Editing a minibinder against a Burkholderia excisionase

The starting design is a 65-residue minibinder that sits against an excisionase from Burkholderia, meeting it with three helices and a loop. Every structure and binding outcome here comes from computed models of the complex, not from measurement.

Target sequence: MNLIETAIATAGGITAFTKALNARIEKPVTYQAVRKWAAKGHLPRTEWTGETHYAAAIESITDQKVAKIDLLASLPGTSL

Starting binder: SSELGKKFIEKTDAADAAAGDEDPGTTPSTKKFSVEELNAAYDAIENGTITDEIAEIILRIVNAL

Predicted starting complex, target first:
């Protein structure tokens, strides 16, 4: 189970996760976008550019069980 | 889950696939419908709580896509 799927499960499902996320970000996201992240196992490229702060919001939603630094480290562009 | 809910997911997924990655937080369906409307429909489908009001919204979306 990837970190995105773990975060969704921790929040109590995709509906609860997405509602909690939309409460913490400036521009709300669709459930389909969250489904795409879960399928890919990583957040979108805008996390690299600094345009969005989904990783910080997710850390807060999960009560730090899924850490911002781990979410950012799993981005494909960081190929560690 | 309902036939209407299945069609909603199929149509929204097809619209996203056709348009590619326009916005990492939204889908191409948001050009025609608000994020609020799309998410309310999805929420009702996931919870099995499709009201007559939400069914009308889902039908509008399915028929427009």
């Amino acid at each position: 189970m990837n970190l995105i799927e773990t975060a969704i499960a921790t929040a109590g499902g995709i509906t609860a996760f997405t509602k909690a996320l939309n409460a913490r970000i400036e521009k709300p996201v669709t459930y389909q976008a969250v489904r795409k992240w879960a399928a890919k196992g990583h957040l979108p490229r805008t996390e690299w550019t600094g345009e969005t702060h989904y990783a910080a919001a997710i850390e807060s939603i999960t009560d730090q069980k899924v850490a911002k630094i781990d979410l950012l480290a799993s981005l494909p562009g960081t190929s560690l | 889950s309902s036939e209407l809910g299945k069609k909603f997911i199929e149509k929204t997924d097809a619209a996203d696939a056709a348009a590619g990655d326009e916005d990492p937080g939204t889908t191409p369906s948001t050009k025609k419908f608000s994020v609020e409307e799309l998410n309310a429909a999805y929420d009702a489908i996931e919870n099995g709580t499709i009201t007559d009001e939400i069914a009308e919204i889902i039908l509008r979306i399915v028929n427009a896509l």

The binder's first helix meets target Gln32 and Arg35, the following loop forms salt bridges with target Lys27 and Lys36, and the second helix also touches target Gln32. The third helix lies along target Pro28 to Tyr31. Each mutant below is made from the template, meaning the best binder so far.

1. Proline 24 to glutamate changes a loop residue resting on target Pro44 and Thr46, while threonine 27 to serine trims one touching target Gln32. Does predicted binding drop? No, it holds about steady, and the template stays. Glu24 makes a backbone hydrogen bond with target Tyr54 and Ser27 only grazes target Thr30, so gains may offset losses.

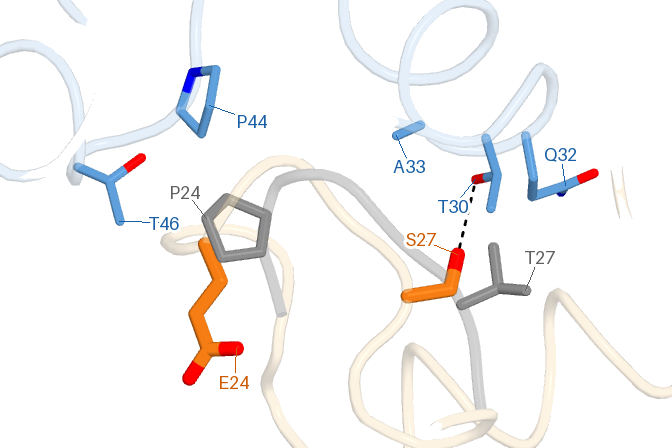
Proline 24 to glutamate and threonine 27 to serine, old side chains gray and new ones orange, with target Thr30, Gln32, Pro44 and Thr46 in blue. Here and below, any dashes link polar atoms that lie close in one sampled model; the text counts only contacts that most of the models share.

2. Proline 24 to glutamate now comes with threonine 27 to aspartate and tyrosine 42 to aspartate, which replaces a third-helix ring lying against target Tyr31 and Arg35. How does this look for binding? Poor: predicted binding deteriorates. No reliable pose emerges, so contacts cannot say why.

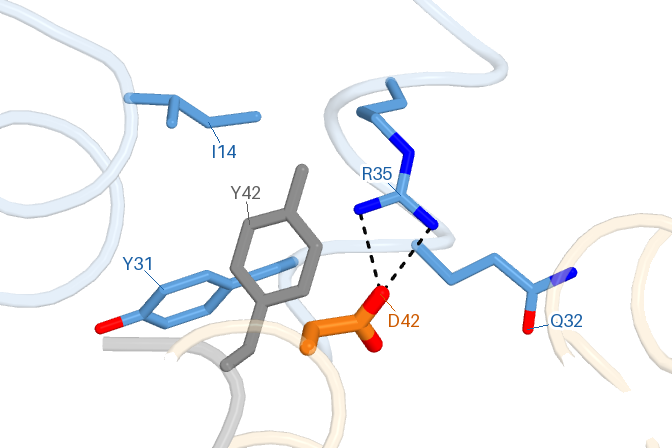
Tyrosine 42 to aspartate, beside target Tyr31, Gln32 and Arg35.

3. Glycine 20 to phenylalanine, in the loop, and threonine 26 to aspartate, in the second helix, alter residues that just brush target Lys36 and Ala33, respectively. Is the predicted binder stronger or weaker? Stronger, and it becomes the template. Phe20 lies across target Gln32, Ala33 and Lys36, while Asp26 skims target Lys27. The ring's added packing may help, though neither edit is tested alone.

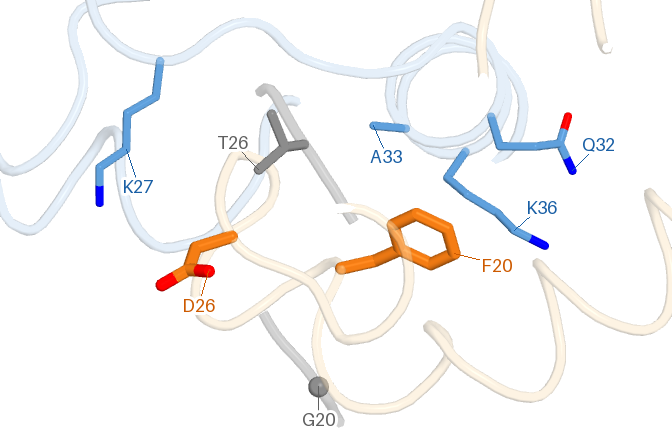
Glycine 20 to phenylalanine and threonine 26 to aspartate near target Lys27, Gln32, Ala33 and Lys36, with the old binder laid onto the new pose.

4. Proline 24 to phenylalanine enlarges a residue now against target Trp37, Pro44 and Tyr54. Asparagine 39 to valine replaces a third-helix amide that hydrogen-bonds to the backbone of target Val29 and Tyr31. Does computed binding fall? Yes, sharply, leaving no dependable pose. Valine's side chain cannot make those bonds, and phenylalanine may crowd the loop.

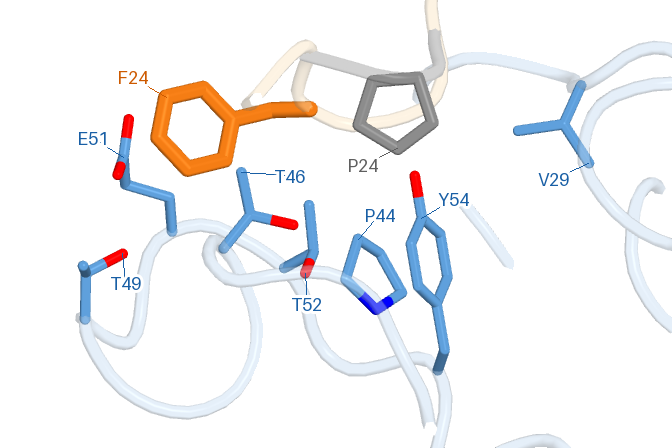
Proline 24 to phenylalanine, laid onto the earlier pose near target Pro44, Thr46 and Tyr54.

5. This mutant combines phenylalanine 20 to valine, aspartate 23 to histidine, asparagine 39 to tyrosine and tyrosine 42 to isoleucine. Asp23 scarcely reaches target Lys27 and Thr46, while the others cover target Val29 through Ala33, plus Lys36. What is the outlook? Very poor, with far weaker predicted binding and no trustworthy pose. Losing the Asn39 hydrogen bonds is again a plausible contributor.

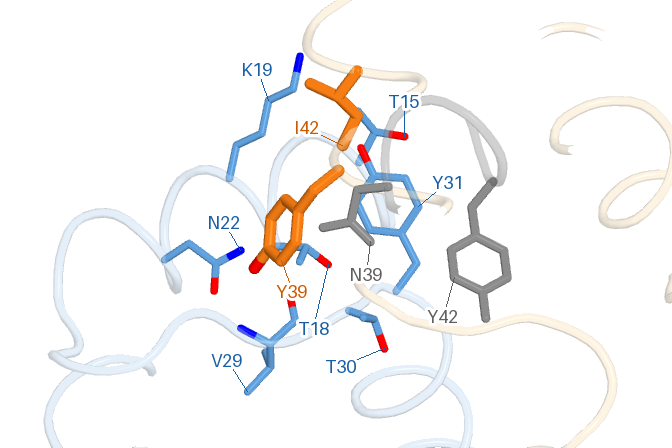
Asparagine 39 to tyrosine and tyrosine 42 to isoleucine, laid onto the earlier pose near target Val29, Thr30 and Tyr31.

6. Threonine 30 to valine changes a residue grazing the target's own Thr30. Valine 35 to alanine shrinks one on target Pro28, and aspartate 43 to glutamate lengthens one contacting target Thr15 and Tyr31. Is the modelled binder stronger or weaker? Far weaker. It cannot be placed with confidence, so lost packing at Val35 is only a guess at the cause.

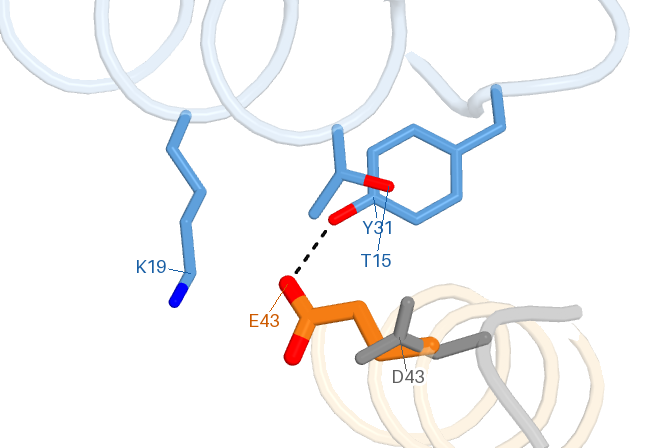
Aspartate 43 to glutamate, with target Thr15, Lys19 and Tyr31.

7. Proline 24 to alanine removes the ring touching target Trp37, Pro44 and Tyr54, and serine 29 to leucine enlarges a second-helix residue with no lasting contact. Does predicted binding drop? Yes, it does. Leu29 reaches target Gln32, but Ala24 only brushes target Thr46. The pose shifts and Phe20 leaves target Gln32 and Ala33, which may outweigh the gain.

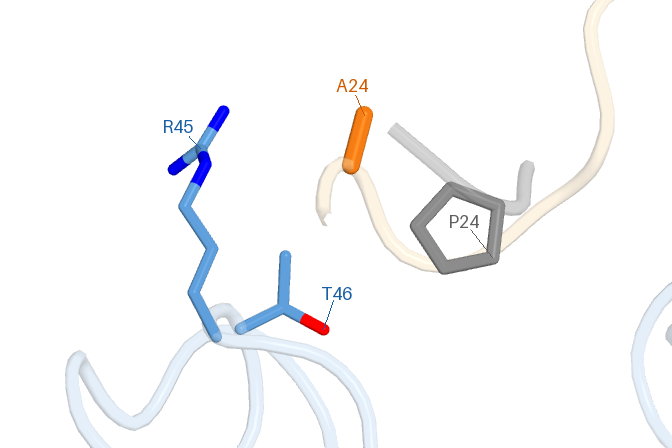
Proline 24 to alanine near target Arg45 and Thr46, with the old binder laid onto the new pose.

8. Aspartate 16 to alanine changes a first-helix residue without a steady partner, and glutamate 22 to aspartate shortens one skimming target Thr46. Aspartate 43 to glutamate returns beside target Thr15 and Tyr31. How does binding look? Very promising: the prediction improves greatly, making this the template. In a shifted pose, Ala16 nestles against target Gln32, the backbones of Ala16 and Ala19 hydrogen-bond to target Lys36, and Glu43 hydrogen-bonds to target Tyr31. Phe20 leaves target Gln32 and Ala33. A small residue at 16 may allow a closer approach, but the edits share the credit.

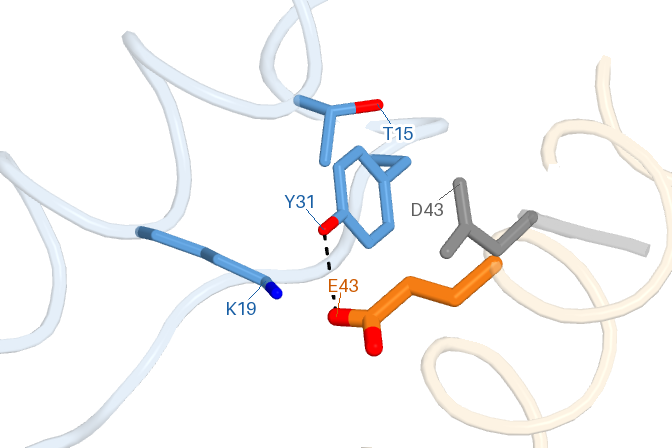
Aspartate 43 to glutamate, near target Thr15, Lys19 and Tyr31.

9. Alanine 19 to glycine and glutamate 43 to serine alter residues bonded to target Lys36 and Tyr31, respectively. Should we expect a stronger binder or a weaker one? A far weaker one, by prediction. Both hydrogen bonds survive, but Ser43 lacks the packing against target Tyr31, and Asn39 loses its own against target Thr30. Glycine may also loosen the loop.

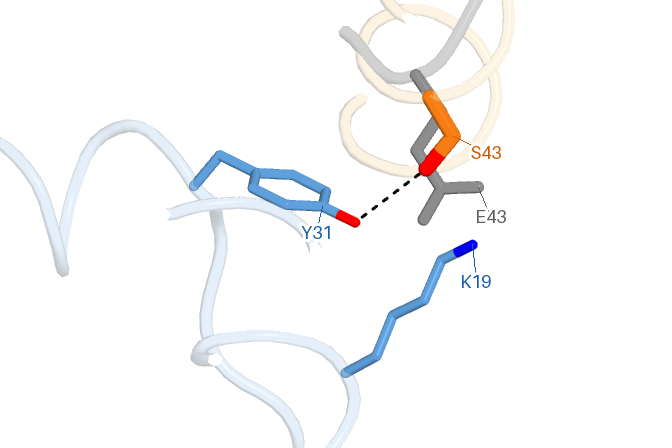
Glutamate 43 to serine, beside target Lys19 and Tyr31.

10. Phenylalanine 20 to glycine removes a ring now only grazing target Lys36, and proline 24 to alanine removes one resting on target Thr46. Aspartate 23 to glutamate and serine 29 to leucine extend residues with no stable contacts. Does computed binding fall? No, it climbs, and this becomes the template. Glu23 forms a salt bridge with target Lys27, Ala24 touches target Val29 and makes a backbone hydrogen bond to target Trp37, and Leu29 meets target Gln32. Asp26 also gains hydrogen bonds to target Thr30. Ala24 and Leu29 fared poorly in mutant 7, so their value probably depends on their surroundings.

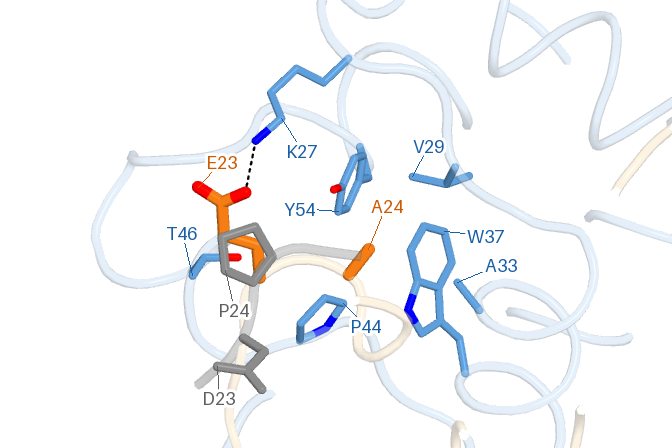
Proline 24 to alanine and aspartate 23 to glutamate, among target Lys27, Val29, Trp37 and Thr46.

11. Aspartate 21 to tyrosine and glutamate 23 to phenylalanine replace acids meeting target Arg45 and Lys27, while tyrosine 42 to aspartate removes the ring on target Tyr31 and Arg35. How does this look? Unremarkable, with predicted binding about unchanged and the template retained. Asp42 forms a salt bridge with target Arg35 and a hydrogen bond with target Gln32, perhaps compensating for lost bonds to target Lys27, Thr30 and Trp37.

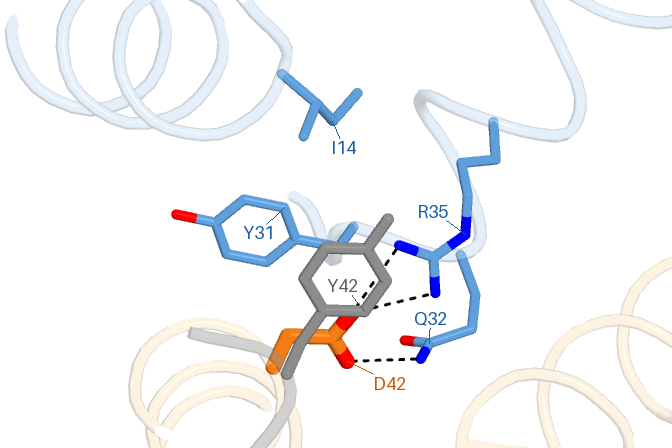
Tyrosine 42 to aspartate, with target Ile14, Tyr31, Gln32 and Arg35.

12. Isoleucine 9 to glutamate changes a first-helix residue just reaching target Arg35, and glutamate 23 to glutamine neutralizes the partner of target Lys27. Is predicted binding stronger or weaker? Weaker. The salt bridge disappears, as does the hydrogen bond from Tyr42 to target Arg35. Mutant 11 tolerates losing that bridge, so the reduced contact around target Arg35 may matter too.

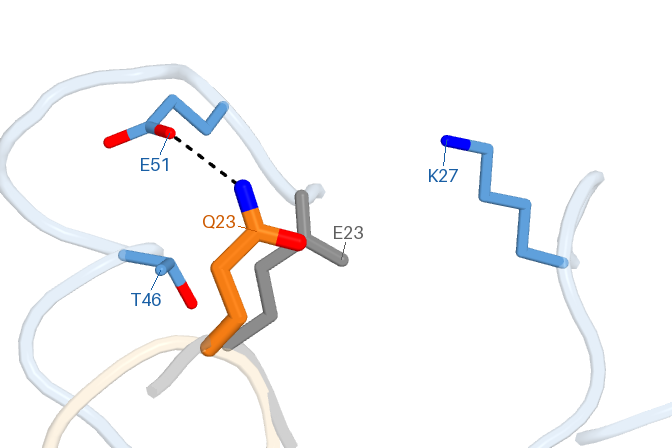
Glutamate 23 to glutamine, near target Lys27, Thr46 and Glu51.

13. Threonine 12 to histidine, aspartate 13 to histidine and alanine 16 to glutamine rework first-helix residues bonded to target Gln32, Arg35 and Lys36, respectively. Does modelled binding drop? Yes, steeply. All three new side chains touch target Gln32, but the salt bridge to target Arg35 goes, along with loop contacts to target Trp37 and Arg45. The extra bulk may unseat the loop.

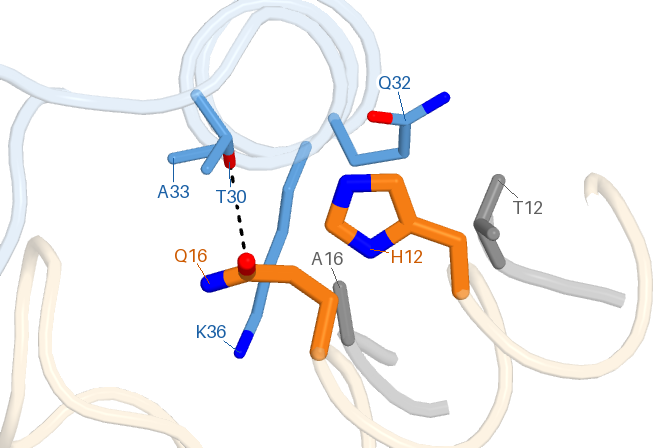
Alanine 16 to glutamine and threonine 12 to histidine, beside target Thr30, Gln32, Ala33 and Lys36.

14. Glycine 5 to alanine and threonine 27 to glycine change first- and second-helix residues with no persistent target contact. What is the outlook? Promising: predicted binding improves, and both edits enter the template. Neither new residue gains a steady partner, so their contacts do not explain it. Alanine might stabilize its helix, or glycine might ease the nearby backbone.

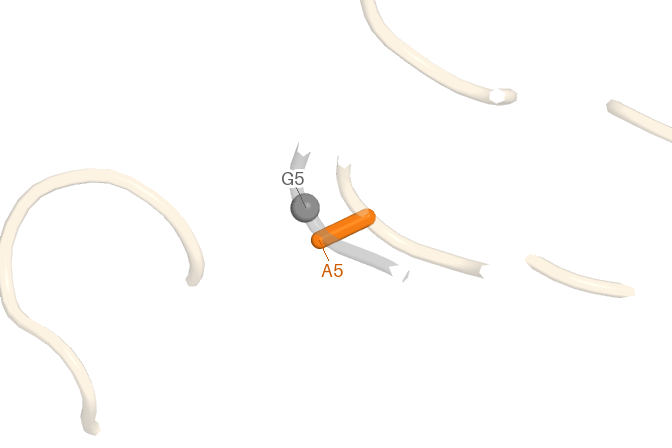
Glycine 5 to alanine, with no target residue close enough to draw.

15. Alanine 16 to valine enlarges the residue against target Gln32 and Lys36, and leucine 38 to phenylalanine enlarges a third-helix residue on target Thr30. Is the computed binder stronger or weaker? Much weaker. Both keep their partners, but Gly25 loses a backbone hydrogen bond to target Lys36. Crowding at position 16 would fit, though Phe38 could contribute.

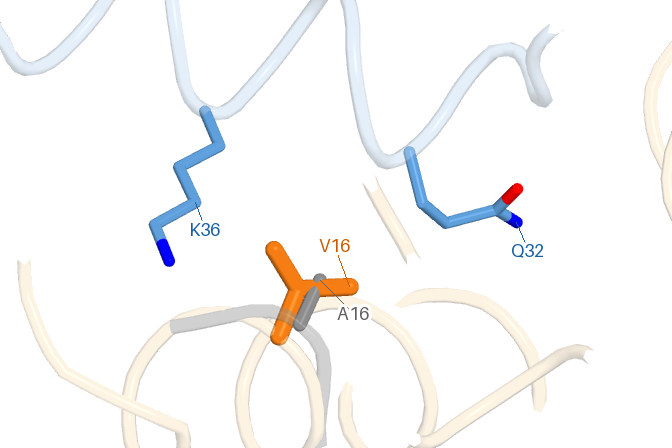
Alanine 16 to valine, with target Gln32 and Lys36.

16. Threonine 12 to glutamine replaces a hydrogen-bonding partner of target Gln32, and glycine 20 to alanine adds a methyl where the backbone bonds to target Lys36. Does predicted binding fall? Yes, by a lot, and no convincing pose remains to explain it. Position 20 accepted phenylalanine in an earlier template, so size there is not a general explanation.

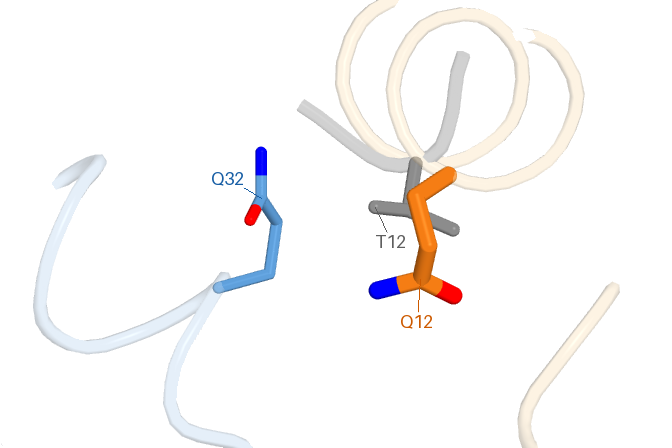
Threonine 12 to glutamine, beside target Gln32.

17. Alanine 16 to tyrosine and alanine 24 to tyrosine put rings where small residues meet target Gln32 and Lys36, and target Val29 and Trp37. Glutamate 23 to asparagine replaces the partner of target Lys27, and valine 35 to methionine lengthens a residue on target Pro28 and Thr30. How does binding look? Poor: the prediction deteriorates badly. Tyr16 and Tyr24 hydrogen-bond to target Thr30 and Glu51, but the loop loses its hold on target Lys27, Trp37 and Arg45, probably the greater cost.

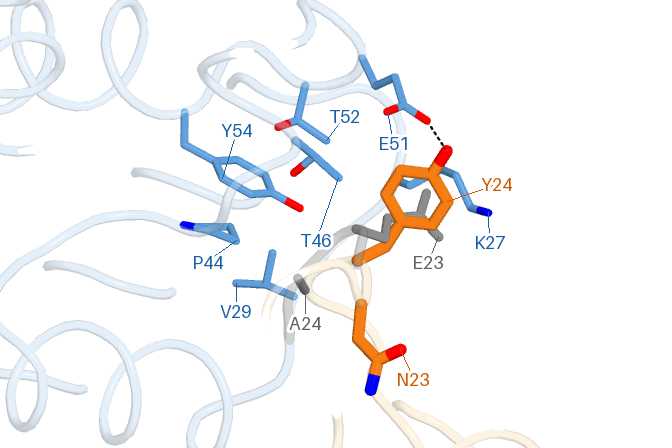
Alanine 24 to tyrosine and glutamate 23 to asparagine, among target Lys27, Val29, Thr46 and Glu51.

The best design overall is mutant 14, predicted to bind far better than the start, with a confidently modelled interface. It accumulates the edits of mutants 3, 8, 10 and 14, with position 20 back at glycine.

Final binder: SSELAKKFIEKTDAAAAAAGDDEAGDGPLTKKFSVEELNAAYEAIENGTITDEIAEIILRIVNAL

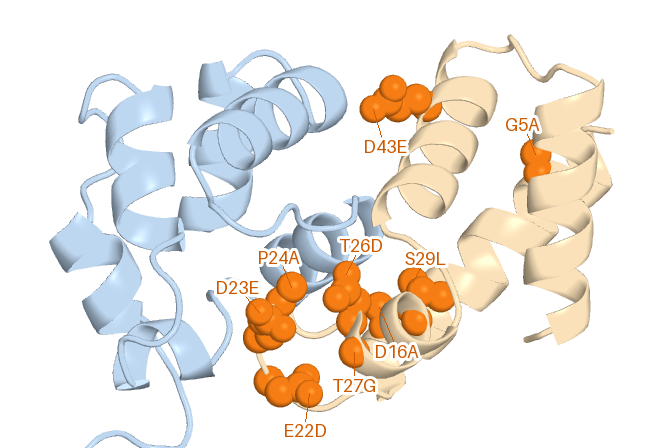
The final complex, target pale blue and binder pale orange, with side chains that differ from the start as orange spheres.

What does this target want? The predictions favor a binder fitted closely around target Val29 to Trp37. On the first helix, that means a compact polar Thr12 for target Gln32, an acidic Asp13 for target Arg35, and a small Ala16. In the loop, they favor small residues whose backbones bond to target Lys36 and Trp37, with Glu23 reaching target Lys27. The second helix offers Asp26 for hydrogen bonding to target Thr30 and Leu29 for packing against target Gln32.

On the third helix, they favor nonpolar Val35 and Leu38 against target Thr30, the Asn39 amide facing the target backbone, and Tyr42 and Glu43 long enough to lie against target Tyr31. They discourage bulk at 12 and 16, aromatics at 24, replacing Asn39 and shortening Glu43 to serine, though each warning comes from edits made in combination.